# Mutating a nanobody against an HTH cro/C1-type protein

The target is an HTH cro/C1-type domain-containing protein from Eubacteriales, and the sequence used may be just one domain of it.

Target sequence: MQKKEIIEITDYPIYYVDIMPVMEAKGISKNSLCRMTGIAYNALQRYCKSEIKRVDLDVISRICKALECDISEIIIKDED

The binder was a 118-residue nanobody.

Starting sequence: QVQLVESGGGLVQAGGSLRLSCAASGSDRIFDDMGWYRQAPGKQRDFLAVIYSSGLTIYADSVKGRFTISRDNAKNTAYLQMNSLKVEDTAVYYCAARNVREGPDPYWGQGTQVTVSS

In silico complex, binder last:
Amino acid sequence: MQKKEIIEITDYPIYYVDIMPVMEAKGISKNSLCRMTGIAYNALQRYCKSEIKRVDLDVISRICKALECDISEIIIKDED
Amino acid sequence: QVQLVESGGGLVQAGGSLRLSCAASGSDRIFDDMGWYRQAPGKQRDFLAVIYSSGLTIYADSVKGRFTISRDNAKNTAYLQMNSLKVEDTAVYYCAARNVREGPDPYWGQGTQVTVSS
């Protein structure tokens, strides 16, 4: 077998979390989402402000369930 | 410095179609997302649709199948194609644009009136 060459990736796309449009499309407030998911209000605010750099898949799963949406609708690719 | 200018509003008969445009200026880069909202007299501003620079779209359930959002990144312009218009669609329509990582607050246009007659 040939040895696999390892290449450092230095220019890669960035993804960010944005839950606000799905919340607005469904008419679900931050307070309602907190109650549905059990997520603390301050933690949820960070998802609304796209301040999250690391995600807990359990948290994402609860949000997607509550909003009845796909993960691709709240984890967005930065094309710029 | 950012300026959003809506156009294409007006009077249209129920069942008709209308295409709104939102031209953005004063930004060095394309916006992370652009979207459309509307507000009828005495009501809260309602979300209609958003389109990300990636092409991903999200629609309010109330307009799915009738409204289509699109964008032209080269022109920094968003569009809203509105088909099968109903009297209930009468409102001022607002364009919004965001650089989401800079904060949740969008830039807003001045609004354009859409009136649907029976």

The target's site combined helix residues, including P21, V22, E24, A25, K49 and S72, with strand residues such as Y16, I76, K77 and D78, and the loop residue D18. Numbering is sequential along each chain, with no antibody scheme applied.

All structures here were computed, and changes in binding reflect a structure predictor's interface score, not measurements. Each mutant was built from and compared with the best design so far, called the template.

## S to N at position 54

This CDR2 mutant was superior to the starting design by the score. Serine had rested against the target's E79. Asparagine kept that contact and added a hydrogen bond to the backbone of target K77, probably because its longer amide side chain could reach the strand. The mutant became the template.

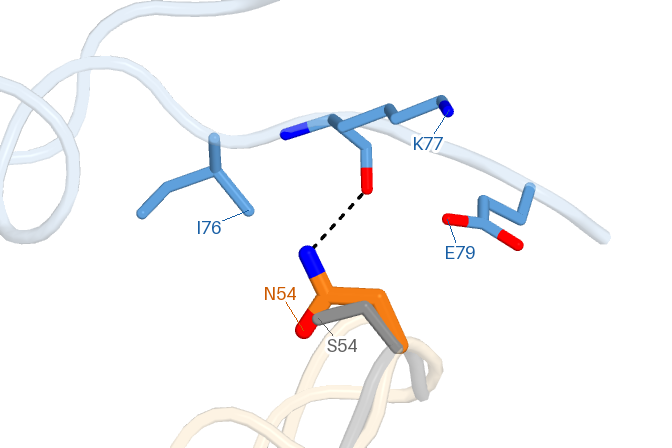
S to N at position 54 near target I76, K77 and E79, with the old side chain gray, the new one orange and target residues blue. Only one of the repeated predictions is pictured each time, with dashes for its possible hydrogen bonds; the description keeps to bonds found in a majority of the models.

## R to D at position 29, Y to M at position 52

By the score, this pair was far inferior. In the template, R29 in CDR1 formed a salt bridge with target D78, while Y52 in CDR2 hydrogen-bonded to target D18 and lay against D18 and I76. The mutant could not be placed reliably. Either the reversed charge or the loss of tyrosine could have been responsible.

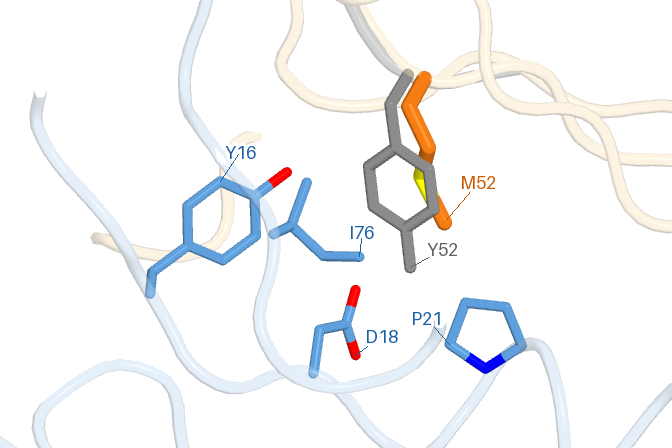
Y to M at position 52, with target Y16, D18, P21 and I76.

## D to Y at position 33, N to S at position 54

The score rated this mutant inferior. Tyrosine removed a negative CDR1 charge from beside the target's D18, but only grazed that residue. Serine gave up the hydrogen bond to target K77, which plausibly outweighed any relief from repulsion.

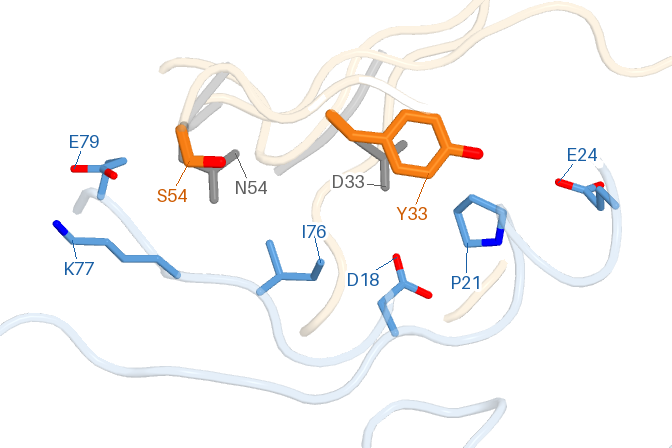
D to Y at position 33 and N to S at position 54, with target D18, P21, E24, I76, K77 and E79.

## Y to R at position 52

Arginine here was far inferior by the score. It still lay against the target's D18 and I76, formed a salt bridge with D18, and hydrogen-bonded to the backbones of D18 and E73. However, the binder's N54 lost its bond to target K77. A flexible chain may have seated CDR2 less well than tyrosine's rigid ring.

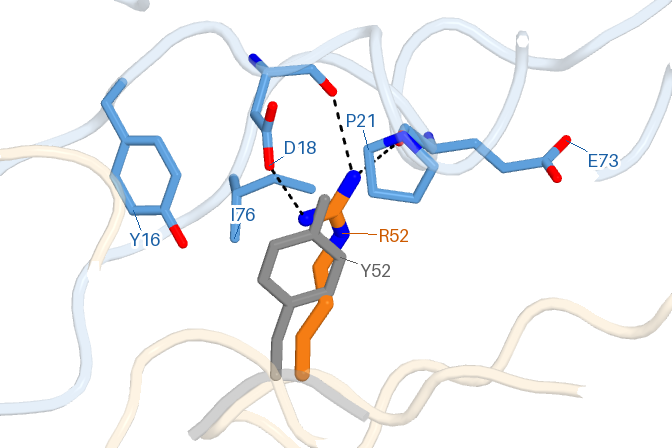
Y to R at position 52, with target Y16, D18, P21, E73 and I76.

## V to W at position 50, R to N at position 98, R to P at position 101

These mutations gave a far inferior score, and no dependable complex emerged. The binder's V50 had sat against target P21, R98 had paired with target D18, and R101 had only brushed target I14. Added bulk, a lost charge or a proline constraining CDR3 could each have contributed.

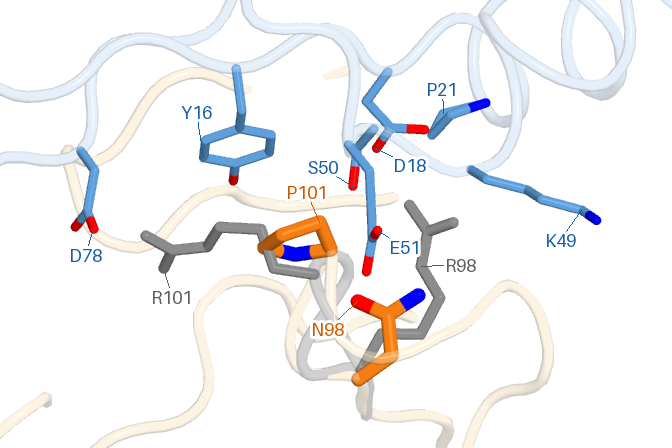
R to N at position 98 and R to P at position 101, overlaid on the template's pose, with target Y16, D18, P21, K49, S50, E51 and D78.

## Y to R at position 52, L to I at position 56, Y to R at position 59

The triple mutant came out far inferior by the score. Arginine at 52 again formed a salt bridge with target D18, while the binder's N54 lost its contacts with target K77 and E79. I56 settled against target S72, which leucine had only skimmed, and position 59 remained marginal to target A25. The arginine at 52, costly on its own, was the likeliest cause.

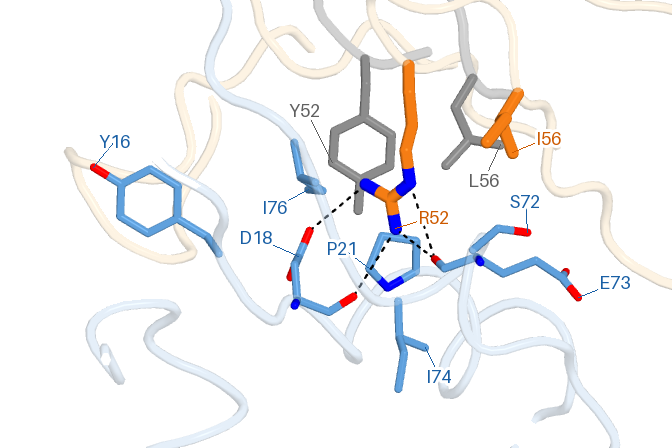
Y to R at position 52 and L to I at position 56, with target Y16, D18, P21, S72, E73, I74 and I76.

## R to T at position 98

This single CDR3 mutation made the design far inferior by the score and left its placement uncertain. Threonine is short and neutral, so it could not reproduce arginine's salt bridge with target D18. That pairing appears to have anchored this template.

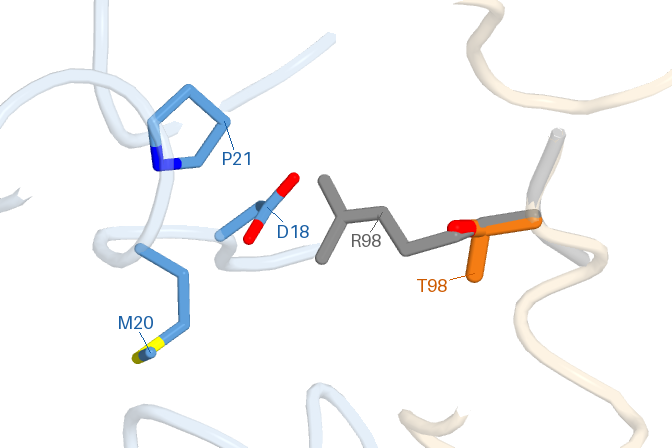
R to T at position 98, overlaid on the template's pose, with target D18, M20 and P21.

## Y to F at position 52, Y to N at position 59

Judged by the score, the mutant was far inferior. Phenylalanine, lacking tyrosine's hydroxyl, stayed against target I76 but lost both the hydrogen bond and the packing with target D18. Position 59 only grazed target A25 before and after. The missing hydroxyl at 52 is the more direct explanation, though it was not tested alone.

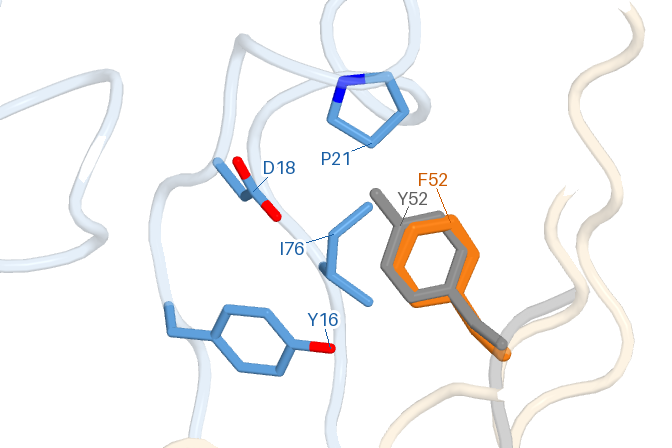
Y to F at position 52, with target Y16, D18, P21 and I76.

## I to K at position 58

Lysine proved far inferior by the score, with no trustworthy binding arrangement. The CDR2 isoleucine had covered the target's P21 and V22. This nonpolar patch probably offered little to repay the cost of burying a charge.

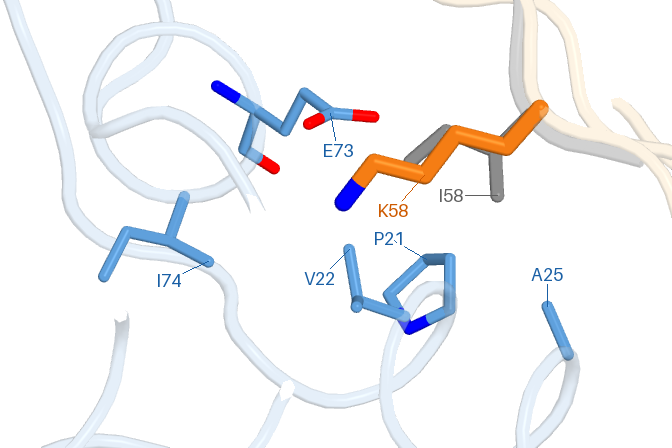
I to K at position 58, overlaid on the template's pose, with target P21, V22, A25, E73 and I74.

## L to Q at position 56, N to Y at position 99, G to S at position 103

Together, these were superior by the score. Leucine had loosely touched the target's S72, E73 and I76, whereas glutamine hydrogen-bonded to the S72 backbone. Positions 99 and 103 had no stable target contact before or after, but the binder's R101 now packed against target Y16 and D78, and N54 left target E79.

The new bond and an altered CDR3 shape may both have helped. All three mutations entered the template.

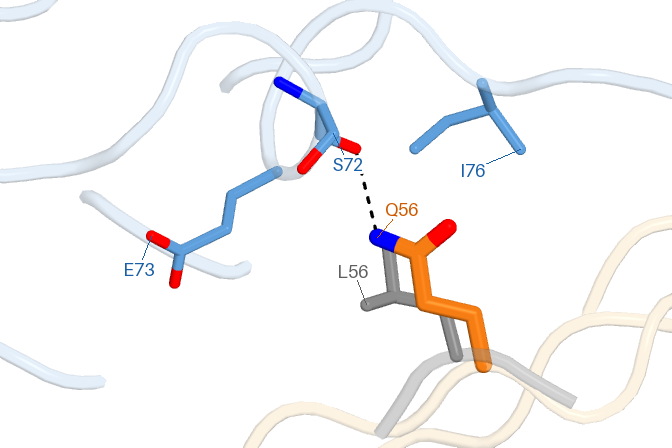
L to Q at position 56, with target S72, E73 and I76.

## R to H at position 101

Histidine was inferior to arginine by the score. It kept the contact with target Y16, but the salt bridge to target D78 became a hydrogen bond, consistent with a shorter, mostly neutral side chain. The binder's Y37 and V100 also lost their packing against target E24 and D18, respectively.

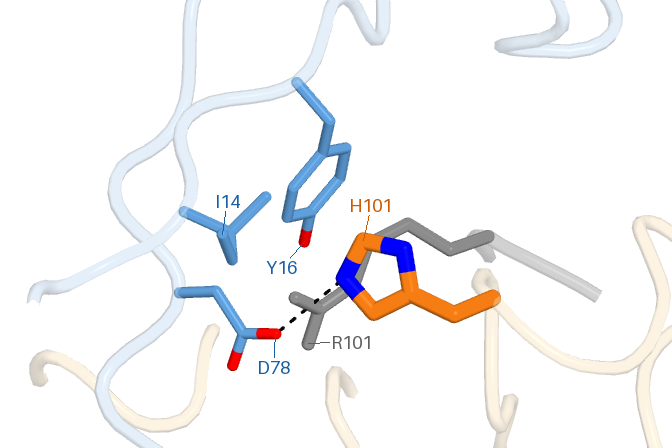
R to H at position 101, with target I14, Y16 and D78.

## D to G at position 32

The glycine mutant received an inferior score, although it removed a negative charge near target D78. G32 only brushed target Y16, and the binder's S53 gained a hydrogen bond to D78. Meanwhile R101 traded its packing on target Y16 and D78 for I14, and V100 left target D18. A more flexible CDR1 may have unsettled CDR3.

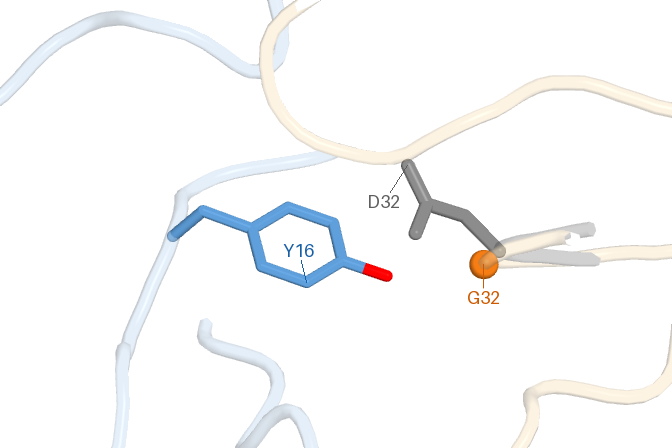
D to G at position 32, with target Y16.

## D to V at position 28, N to S at position 54

This pair was inferior by the score. Position 28 made no lasting target contact with either side chain. Serine at 54 lost the hydrogen bond to the target's K77 backbone, the likely cost given the earlier comparison of serine and asparagine.

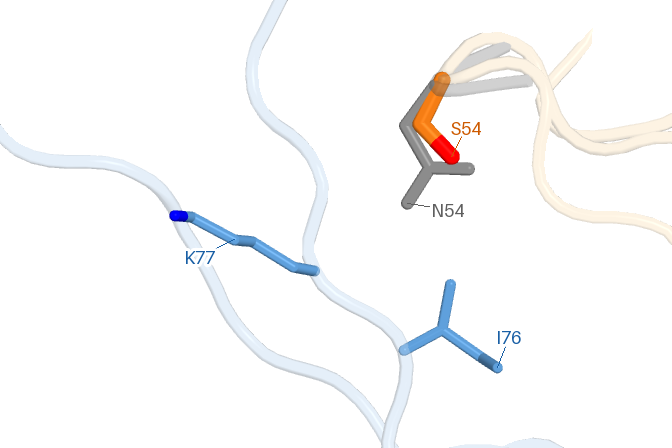
N to S at position 54, with target I76 and K77.

## I to W at position 58, Y to F at position 59

The score placed this mutant far below the template, a much inferior result. Tryptophan spread from target P21 onto V22, A25 and E73, while position 59 remained peripheral. The binder's D33 and Y52 gained contacts with target Y16, and S53 with target D78. But framework residue Y37 lost its hold on target E24, and F47 came off target A25. The large ring may have levered the framework away from the helix.

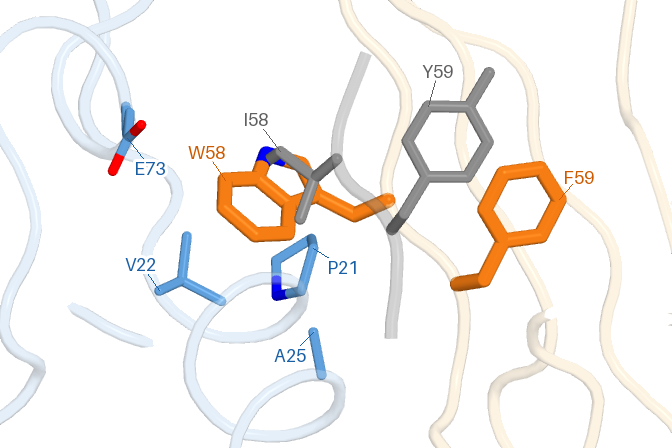
I to W at position 58 and Y to F at position 59, with target P21, V22, A25 and E73.

## N to S at position 54, R to Y at position 98, V to I at position 100

A far inferior score followed, without a credible pose. The mutations removed the side chains that had bonded to the target's K77 backbone and paired with its D18. They also enlarged a valine that had rested on target Y16 and D18. Earlier mutants implicate the first two changes, leaving isoleucine's effect unknown.

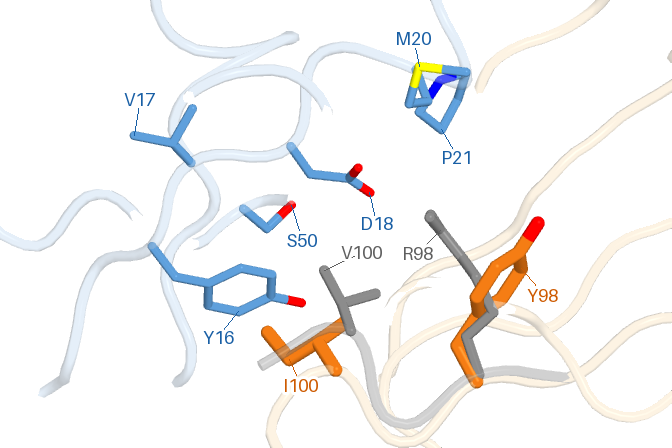
R to Y at position 98 and V to I at position 100, overlaid on the template's pose, with target Y16, V17, D18, M20, P21 and S50.

## D to Q at position 32, R to G at position 101, P to L at position 104

This combination was far inferior by the score. Q32 shed a negative charge and packed against target Y16, and L104 kept proline's contact with target K49. Glycine at 101, however, lost the packing on Y16 and the salt bridge to target D78, probably the main penalty. The binder's V100 also left target D18, while N54 regained target E79.

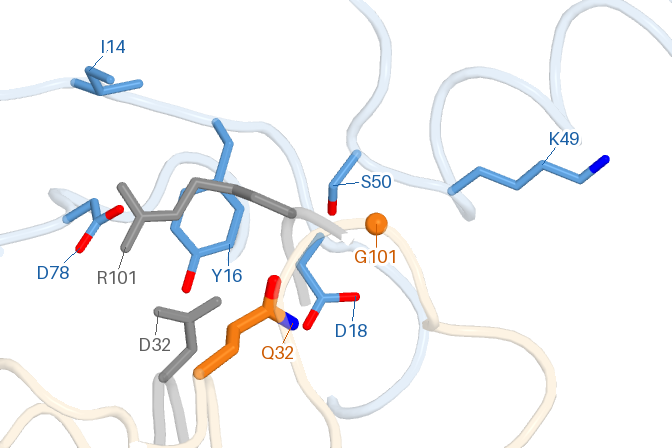
D to Q at position 32 and R to G at position 101, with target I14, Y16, D18, K49, S50 and D78.

## D to R at position 33, R to K at position 101

The double mutant was superior by the score, and both mutations were kept. Where aspartate had faced a like charge, R33 formed a salt bridge with target D18 and leaned on target P21. K101 preserved the contact with target Y16 and the salt bridge to target D78.

The binder's Y52 gained packing on Y16, and R98 swapped its D18 salt bridge for a hydrogen bond to the target's K49 backbone. Turning repulsion into attraction at 33 is the likeliest source of the gain, although neither mutation was isolated.

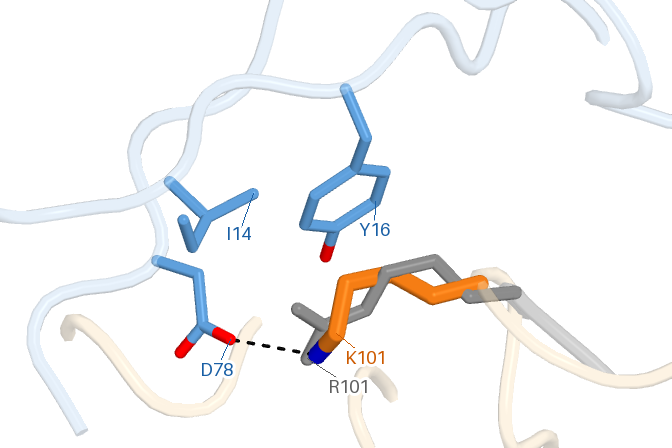
R to K at position 101, with target I14, Y16 and D78.

## What this target wants from a binder

That last mutant was the best design overall, far superior to the start by the score and with a confidently predicted interface. It carried R33, N54, Q56, Y99, K101 and S103.

Final sequence: QVQLVESGGGLVQAGGSLRLSCAASGSDRIFDRMGWYRQAPGKQRDFLAVIYSNGQTIYADSVKGRFTISRDNAKNTAYLQMNSLKVEDTAVYYCAARYVKESPDPYWGQGTQVTVSS

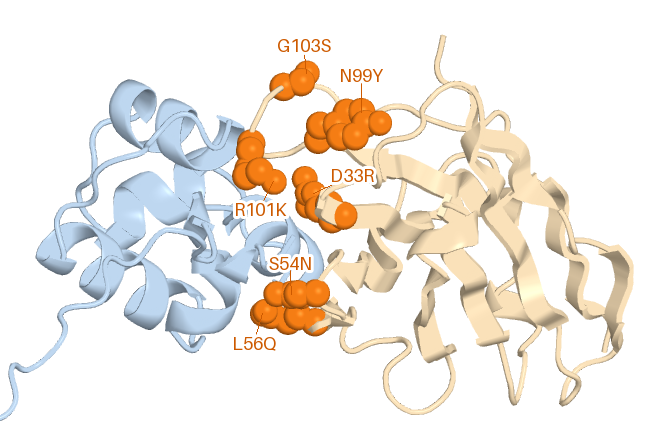
The final complex, with the target pale blue, the binder pale orange and side chains that differ from the start as orange spheres.

The predictions favor positive side chains facing the target's two aspartates: arginine at binder position 33 for D18, and lysine or arginine at 101 for D78. They also favor keeping R98, although its partner changed. In CDR2, they favor tyrosine at 52, with its ring against target Y16 and I76 and a hydrogen bond to D18. Amides at 54 and probably 56 suit the backbone of target K77 and S72.

Around target P21, the models favor compact nonpolar residues like V50 and I58, with the binder's Y37 and F47 seated on target E24 and A25. They argue against charge or great bulk at 58, arginine at 52, glycine at 32, and neutral replacements at 98 or 101. Extra contacts did not ensure better predicted binding when existing ones were lost.